This site on the terminase small subunit from Magnetospirillum fulvum posed a problem of mixed chemistry. Its largely helical surface interleaved greasy side chains with acidic and basic ones, so a binder had to cover hydrophobic patches without stranding the neighbouring charges. Each verdict on binding was a prediction from a modelled interface, with structures and outcomes alike computed rather than measured.

Target: MGTVNASQEPGREEIESALAEASRIKQDTLSFMQAAEKADNVFIRRNEGKPEGYTETPYGAALVGARESVDRLMIVISSLTRLQRSHATMFAADFRELLREIERARVTLAGLGTPPDSEDDDDEEED

Starting antibody Fv: VH: QVQLQQSGPELEKPGASVKISCKASGYTFTDYSMNWVKQSHGKSLEWIGLILPNSGLTSYNQKFRGKATLTVDKSSSTAYMDLLSLTSEDSAVYFCARDYIVTWSFAYWGSGTPVTVSS VL: DIELTQSPAIMSASPGEKVTMTCSASSSVDGVHWYQQKSGTSPKRWIYDTSKLASGVPGRFSGSGSGNSYSLTISSVEAEDDATYYCQQSDEYPYTFGSGTKVEIK

Folding the sequences together gives this model.
Amino acid sequence: MGTVNASQEPGREEIESALAEASRIKQDTLSFMQAAEKADNVFIRRNEGKPEGYTETPYGAALVGARESVDRLMIVISSLTRLQRSHATMFAADFRELLREIERARVTLAGLGTPPDSEDDDDEEED
Amino acid sequence: QVQLQQSGPELEKPGASVKISCKASGYTFTDYSMNWVKQSHGKSLEWIGLILPNSGLTSYNQKFRGKATLTVDKSSSTAYMDLLSLTSEDSAVYFCARDYIVTWSFAYWGSGTPVTVSS
Amino acid sequence: DIELTQSPAIMSASPGEKVTMTCSASSSVDGVHWYQQKSGTSPKRWIYDTSKLASGVPGRFSGSGSGNSYSLTISSVEAEDDATYYCQQSDEYPYTFGSGTKVEIK
């Protein structure tokens, strides 16, 4: 009944905890993005067309930043999921880098603010 | 309007390498990931991987590690895929595809680059 | 990896018939996307986020489902619907596609 030394390489519980946190942040960021995109679509419709750039909408800059954060988190989640499924571990330095990515994503999420009220509108794709 | 213009058909011998290009226009290239998809003769689609153009960060389907390499040139808004050590199993049509800001569906597809590997 | 199983692989329908095809995921997902591909062309996004129609897609198409089970329905098929339809998940890497449902209109 061997115990993994958690002081240098991550143990199973640390890998599971990191994966759960990354997944939670991803889902919360996605929820913000869905609400923000709907609000931007209402803004575009009320102004009879799209602004010239996505960042010219009320939430465009926030959406671009949030999207990049989710994309980076998916890479982190893929790495952690692979370790979990293979019952392997990784060097402590590599794991700390994944934790730094999760922390960056947490900071991004906190900076997005309160999501707008959601409304049922048709989505419009970017031209 | 968003357009993804891919390089033309390739005919190669086993063991060669090819570089396929995907030139993007009509949007801010660094705001979206660029995906690559393989379709073997009339068969299902296989996701090869993606690249985040701003950072150059990549994620690969494990099946294609060592086979495909994804890069970008931000100054020309062009994504590239290198296929190494070609075999007949690499004969397929290769697509680039861009997602959308709030959905990871592939809203825009390139026209496809056929690659034929024959001995 | 999340495997997507599409059924049926091939179906035939006469104009005006209702058709339904399914996409079953080996693990629960938050939604699937559907692509239409006609012979010799690139796939086109058809339905995204389970039920949202892409721009220009006729209203006779609908998508539904949750968890492990998703479907695409054509309420009254037309000749132009002759194509292969693929489902796709984007919940985790690697993204995966179903093997497709080929709809033949007779």

H: and L: mark heavy- and light-chain residues, numbered sequentially along each chain; unprefixed residues belong to the target. Each candidate was built on and compared with the template, the best design so far.

At the start, CDR-H3 reached the target around R67, CDR-H2 lay against D71 and I75, and CDR-L3 met K26, M74, I75 and R85.

For L to E at position H:57, predicted binding was far lower. This CDR-H2 leucine had rested on I75, and the candidate could not be placed reliably. A carboxylate was probably a poor partner for that hydrocarbon side chain.

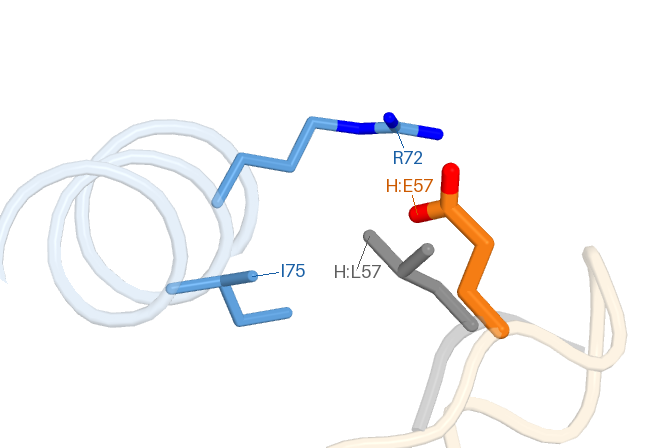
L to E at H:57, overlaid on the template's pose near R72 and I75, with the old side chain gray, the new one orange and target residues blue. Only one of the repeated predictions is pictured each time, with dashes for its possible hydrogen bonds; a bond that most other predictions lack is treated as absent in the text.

Four swaps, Y to N at H:32, L to N at H:52, Y to H at H:108 and E to Y at L:92, likely made a much looser binder, with no trustworthy pose. H:L52 had packed against D71 and L:E92 had formed a salt bridge with R85, while neither tyrosine had a stable contact. Losing the packing or the charge pair could have mattered, but neither was tested alone.

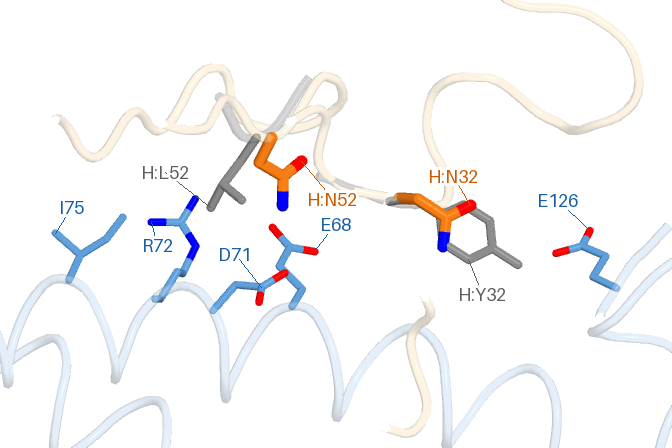
L to N at H:52 and Y to N at H:32, overlaid on the template's pose near E68, D71, R72 and I75.

Combining L to F at H:52, L to S at H:57, Y to K at H:108 and Y to F at L:48 made for a far worse predicted binder. Its placement was uncertain. Both CDR-H2 leucines changed at once, one growing bulkier and the other small and polar, which may have spoiled their fit against D71 and I75.

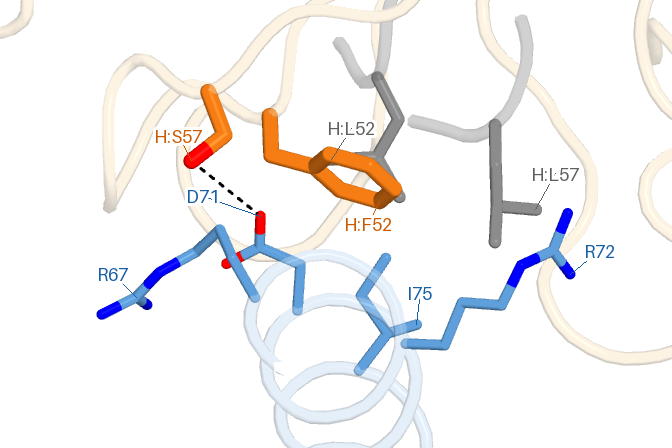
L to F at H:52 and L to S at H:57, with R67, D71, R72 and I75.

With Y to D at H:27, Y to E at H:32, L to I at H:57 and Y to R at H:108, the modelled interaction suffered heavily, and no dependable pose emerged. Only the leucine had held a consistent contact, with I75. Replacing three aromatic rings with charges might have disturbed the loops, though the contacts could not show this.

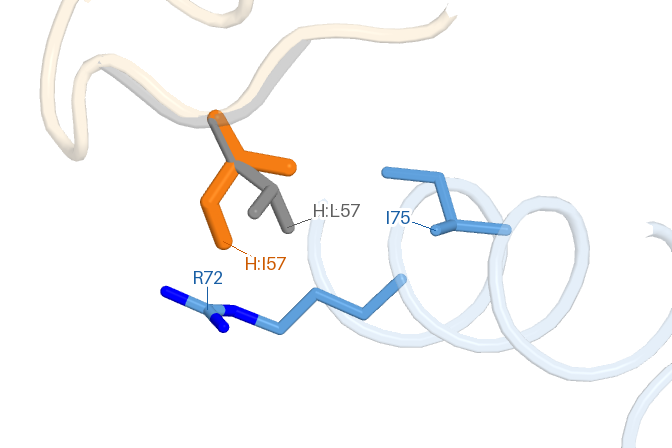
L to I at H:57, overlaid on the template's pose beside R72 and I75.

The predicted effect of W to G at H:104 was strongly negative. This CDR-H3 tryptophan had packed against L30, M33, R67 and V70 and hydrogen-bonded to D71. Glycine offered neither the broad ring nor its polar NH, and the candidate lacked a convincing pose, suggesting that the tryptophan was an anchor.

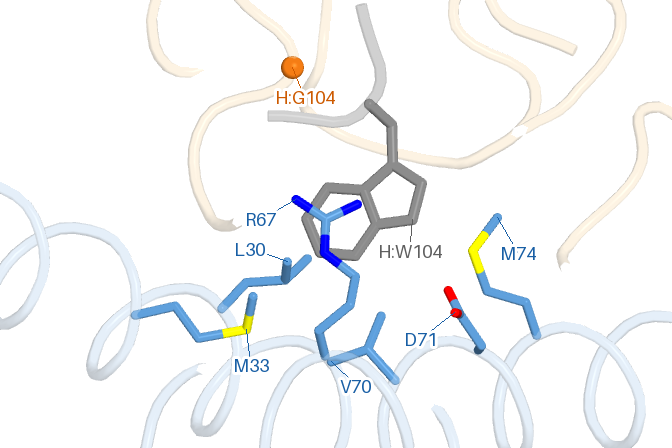
W to G at H:104, with L30, M33, R67, V70, D71 and M74.

For T to P at H:58, predicted binding held steady. The CDR-H2 threonine had only grazed I75, and proline made no lasting contact. The pose shifted, but the swap was not kept.

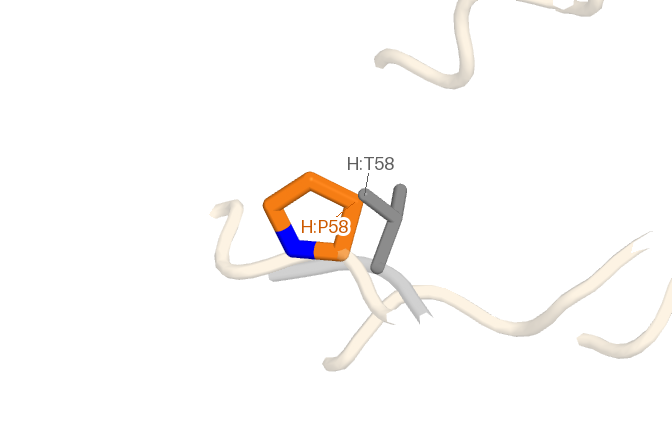
T to P at H:58, with no target residue near enough to draw.

On its own, L to I at H:57 likely left the binder neither tighter nor looser. The side chain traded packing on I75 for packing on R72, and framework H:R65 no longer sat near the like-charged R82. A similar hydrophobe was apparently tolerated, which pointed to the tyrosine replacements in the earlier candidate containing this swap.

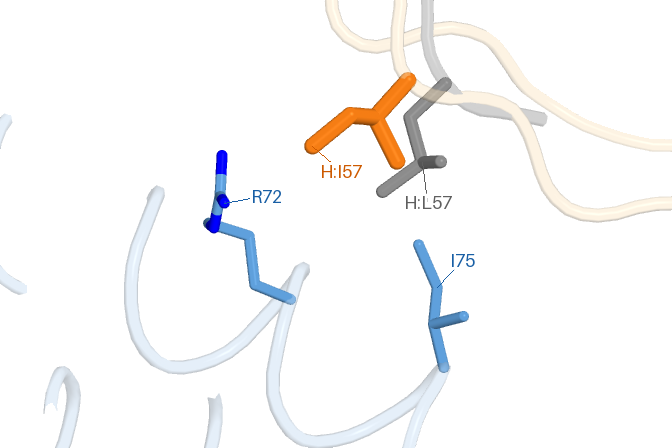
L to I at H:57, with R72 and I75.

Against the target, Y to R at L:48 made for an essentially unchanged binder in the prediction. The framework tyrosine had no regular partner, and arginine merely brushed E37. Opposite charges in such glancing contact seemed to add little.

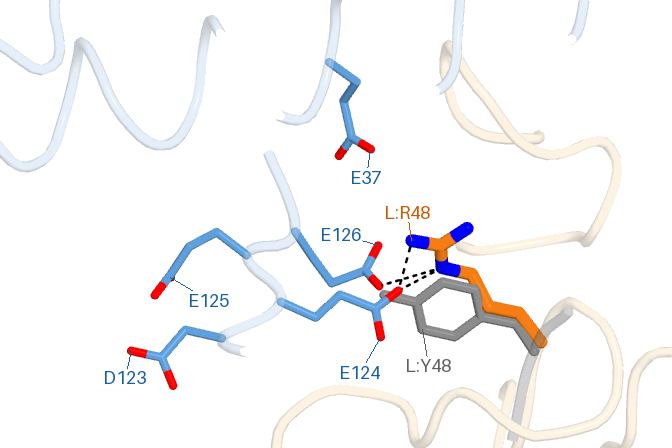
Y to R at L:48, with E37 and the stretch from D123 to E126.

With N to Y at H:54, D to I at H:99, Y to V at H:108 and D to Y at L:30, the predicted interaction suffered. The salt bridge from H:D99 to R67 gave way to simple packing, and the backbone hydrogen bond from H:I101 to R67 vanished. H:54 lost a faint contact with E68, H:108 stayed disengaged, and L:Y30 settled against Q27. Depriving R67 of polar partners was a plausible cause, although the swaps were not separated.

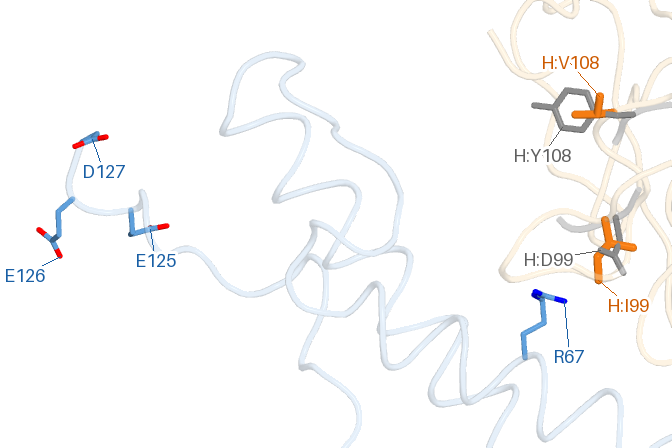
D to I at H:99 and Y to V at H:108, with R67, E125, E126 and D127.

The computed effect of I to H at H:101 was neutral. Isoleucine had lain against Y54, L63 and V64; histidine kept only L63, along with the backbone hydrogen bond to R67. H:R65 also moved clear of R82, and that relief may have offset the lost packing.

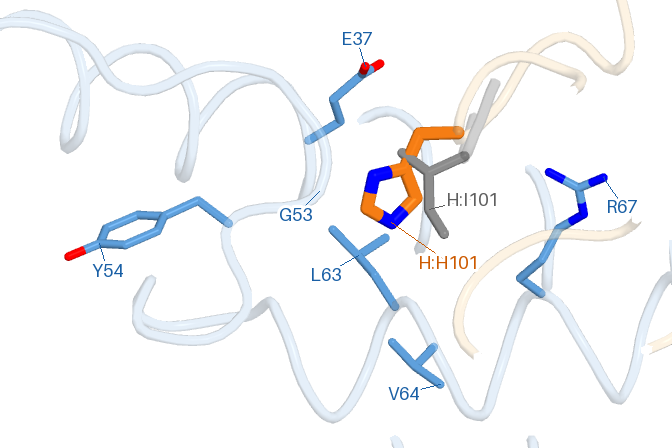
I to H at H:101, with E37, G53, Y54, L63, V64 and R67.

For K to G at L:52, predicted binding stayed level. Neither residue engaged the target consistently from this CDR-L2 position, so there was apparently little to lose.

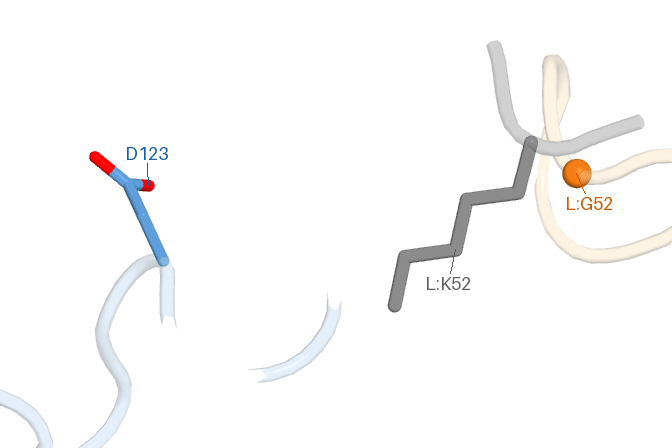
K to G at L:52, with D123.

Taken alone, Y to F at L:48 likely made the binder no tighter and no looser. Neither ring held on to the target, and the hydroxyl appeared dispensable. This swap was therefore an unlikely culprit in the earlier combination that included it.

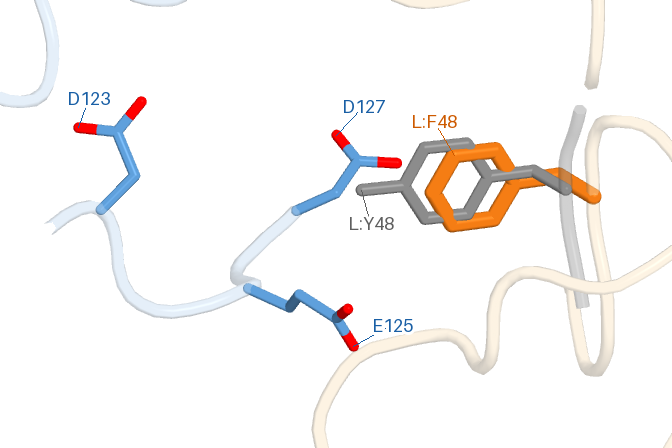
Y to F at L:48, with D123, E125 and D127.

Against the target, T to H at H:103 made for a better predicted binder. Threonine had only skimmed R67, whereas histidine hydrogen-bonded to E37, and neighbouring H:V102 gained packing against L63. The longer imidazole side chain could donate a hydrogen bond to the carboxylate and may also have seated CDR-H3 more snugly. This candidate became the template.

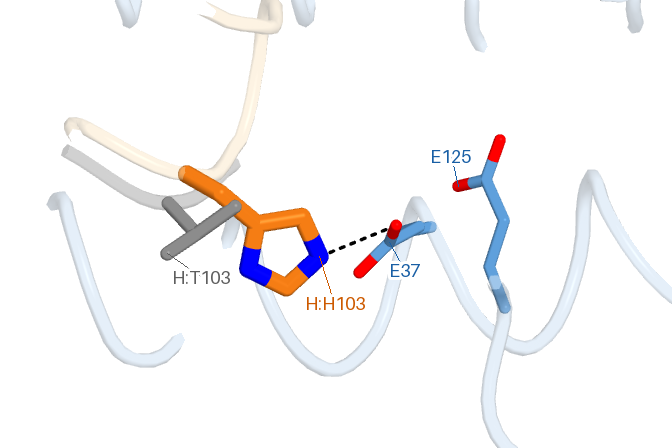
T to H at H:103, with E37 and E125.

With I to L at H:101, the modelled interaction was largely unaffected. Leucine preserved the packing on Y54, L63 and V64 and the backbone bond to R67, and added packing against R67. Either aliphatic shape seemed to fit, and the template stood.

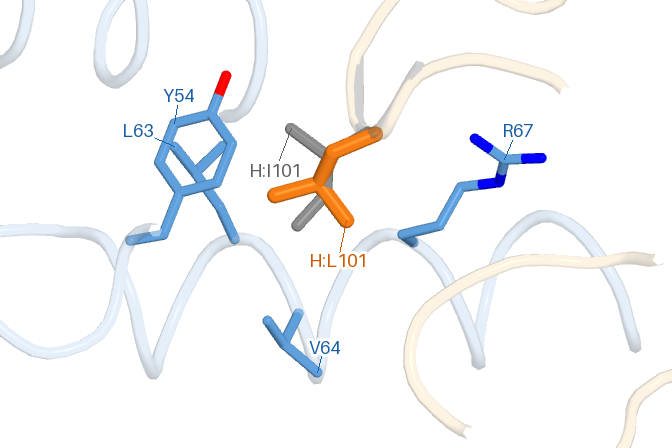
I to L at H:101, with Y54, L63, V64 and R67.

The joint effect of Y to F at H:32, Y to L at H:100, I to L at H:101 and S to T at L:90 on predicted binding was positive. H:F32 packed against Y54, where the CDR-H1 tyrosine had made no firm contact. H:L100 retained the backbone bond to R67, H:L101 again added packing there, and L:90 remained at the fringe of M74. Since the H:101 swap had been neutral alone, the gain probably needed at least one of the others, perhaps through the new aromatic contact. All four passed into the template.

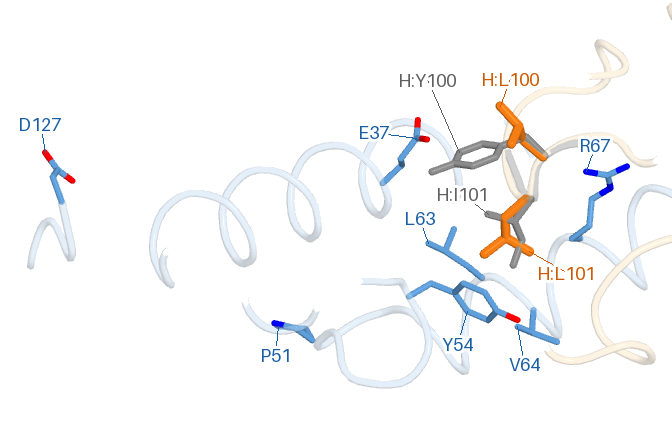
I to L at H:101 and Y to L at H:100, with E37, P51, Y54, L63, V64, R67 and D127.

For S to K at H:33, S to Y at H:55, S to W at H:59 and D to E at H:99, predicted binding was far lower, and the pose was unreliable. The serines had sat lightly against the target: H:33 by R67 and D71, H:55 by E68 and R72, and H:59 by I75. Larger residues may have crowded these spots, and the longer acid may have misaligned the R67 salt bridge.

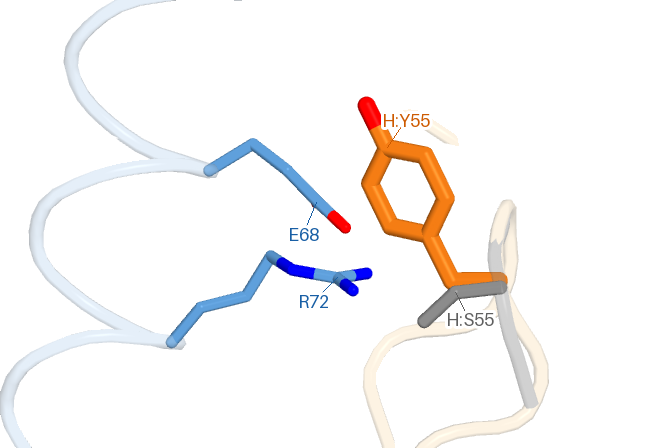
S to Y at H:55, overlaid on the template's pose near E68 and R72.

The best design overall carried H:F32, H:L100, H:L101, H:H103 and L:T90. It was predicted to bind far better than the start, with a confidently modelled interface in which the unchanged H:D31 also hydrogen-bonded to Y54 and packed against Y54 and V64.

Final sequence: VH: QVQLQQSGPELEKPGASVKISCKASGYTFTDFSMNWVKQSHGKSLEWIGLILPNSGLTSYNQKFRGKATLTVDKSSSTAYMDLLSLTSEDSAVYFCARDLLVHWSFAYWGSGTPVTVSS VL: DIELTQSPAIMSASPGEKVTMTCSASSSVDGVHWYQQKSGTSPKRWIYDTSKLASGVPGRFSGSGSGNSYSLTISSVEAEDDATYYCQQTDEYPYTFGSGTKVEIK

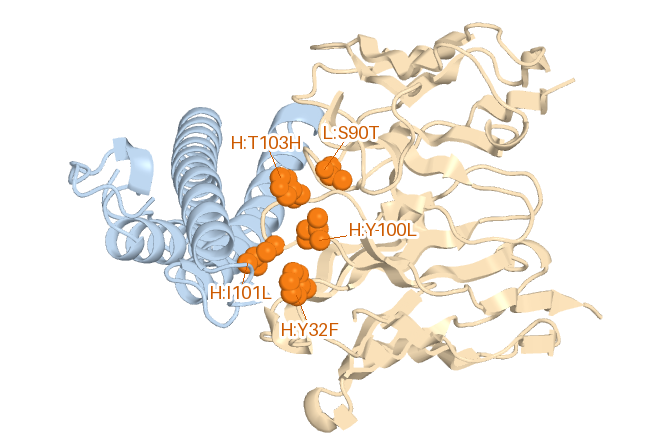
The whole final complex, with the target pale blue, the binder pale orange and side chains differing from the start as orange spheres.

The predictions favored a CDR-H3 that met both sides of the site's chemistry: tryptophan at H:104 for the patch around L30, M33 and V70, and a hydrogen-bond donor such as histidine at H:103 for E37. R67 was held by aspartate at H:99 and the backbones of H:100 and H:101. Leucine or isoleucine at H:101 covered Y54, L63 and V64, though histidine was tolerated, and phenylalanine at H:32 was part of a favorable combination.

Around that core, the preferred designs kept leucine at H:52, an aliphatic residue at H:57, glutamate at L:92 opposite R85, the backbone bond from L:D91 to K26, and tyrosines at L:93 and L:95 over M74. The predictions argued most clearly against stripping the H:104 ring or putting an acid at H:57. On the weaker evidence of combined swaps, they also discouraged replacing H:D99, enlarging the interface serines or exchanging heavy-chain tyrosines for charged residues.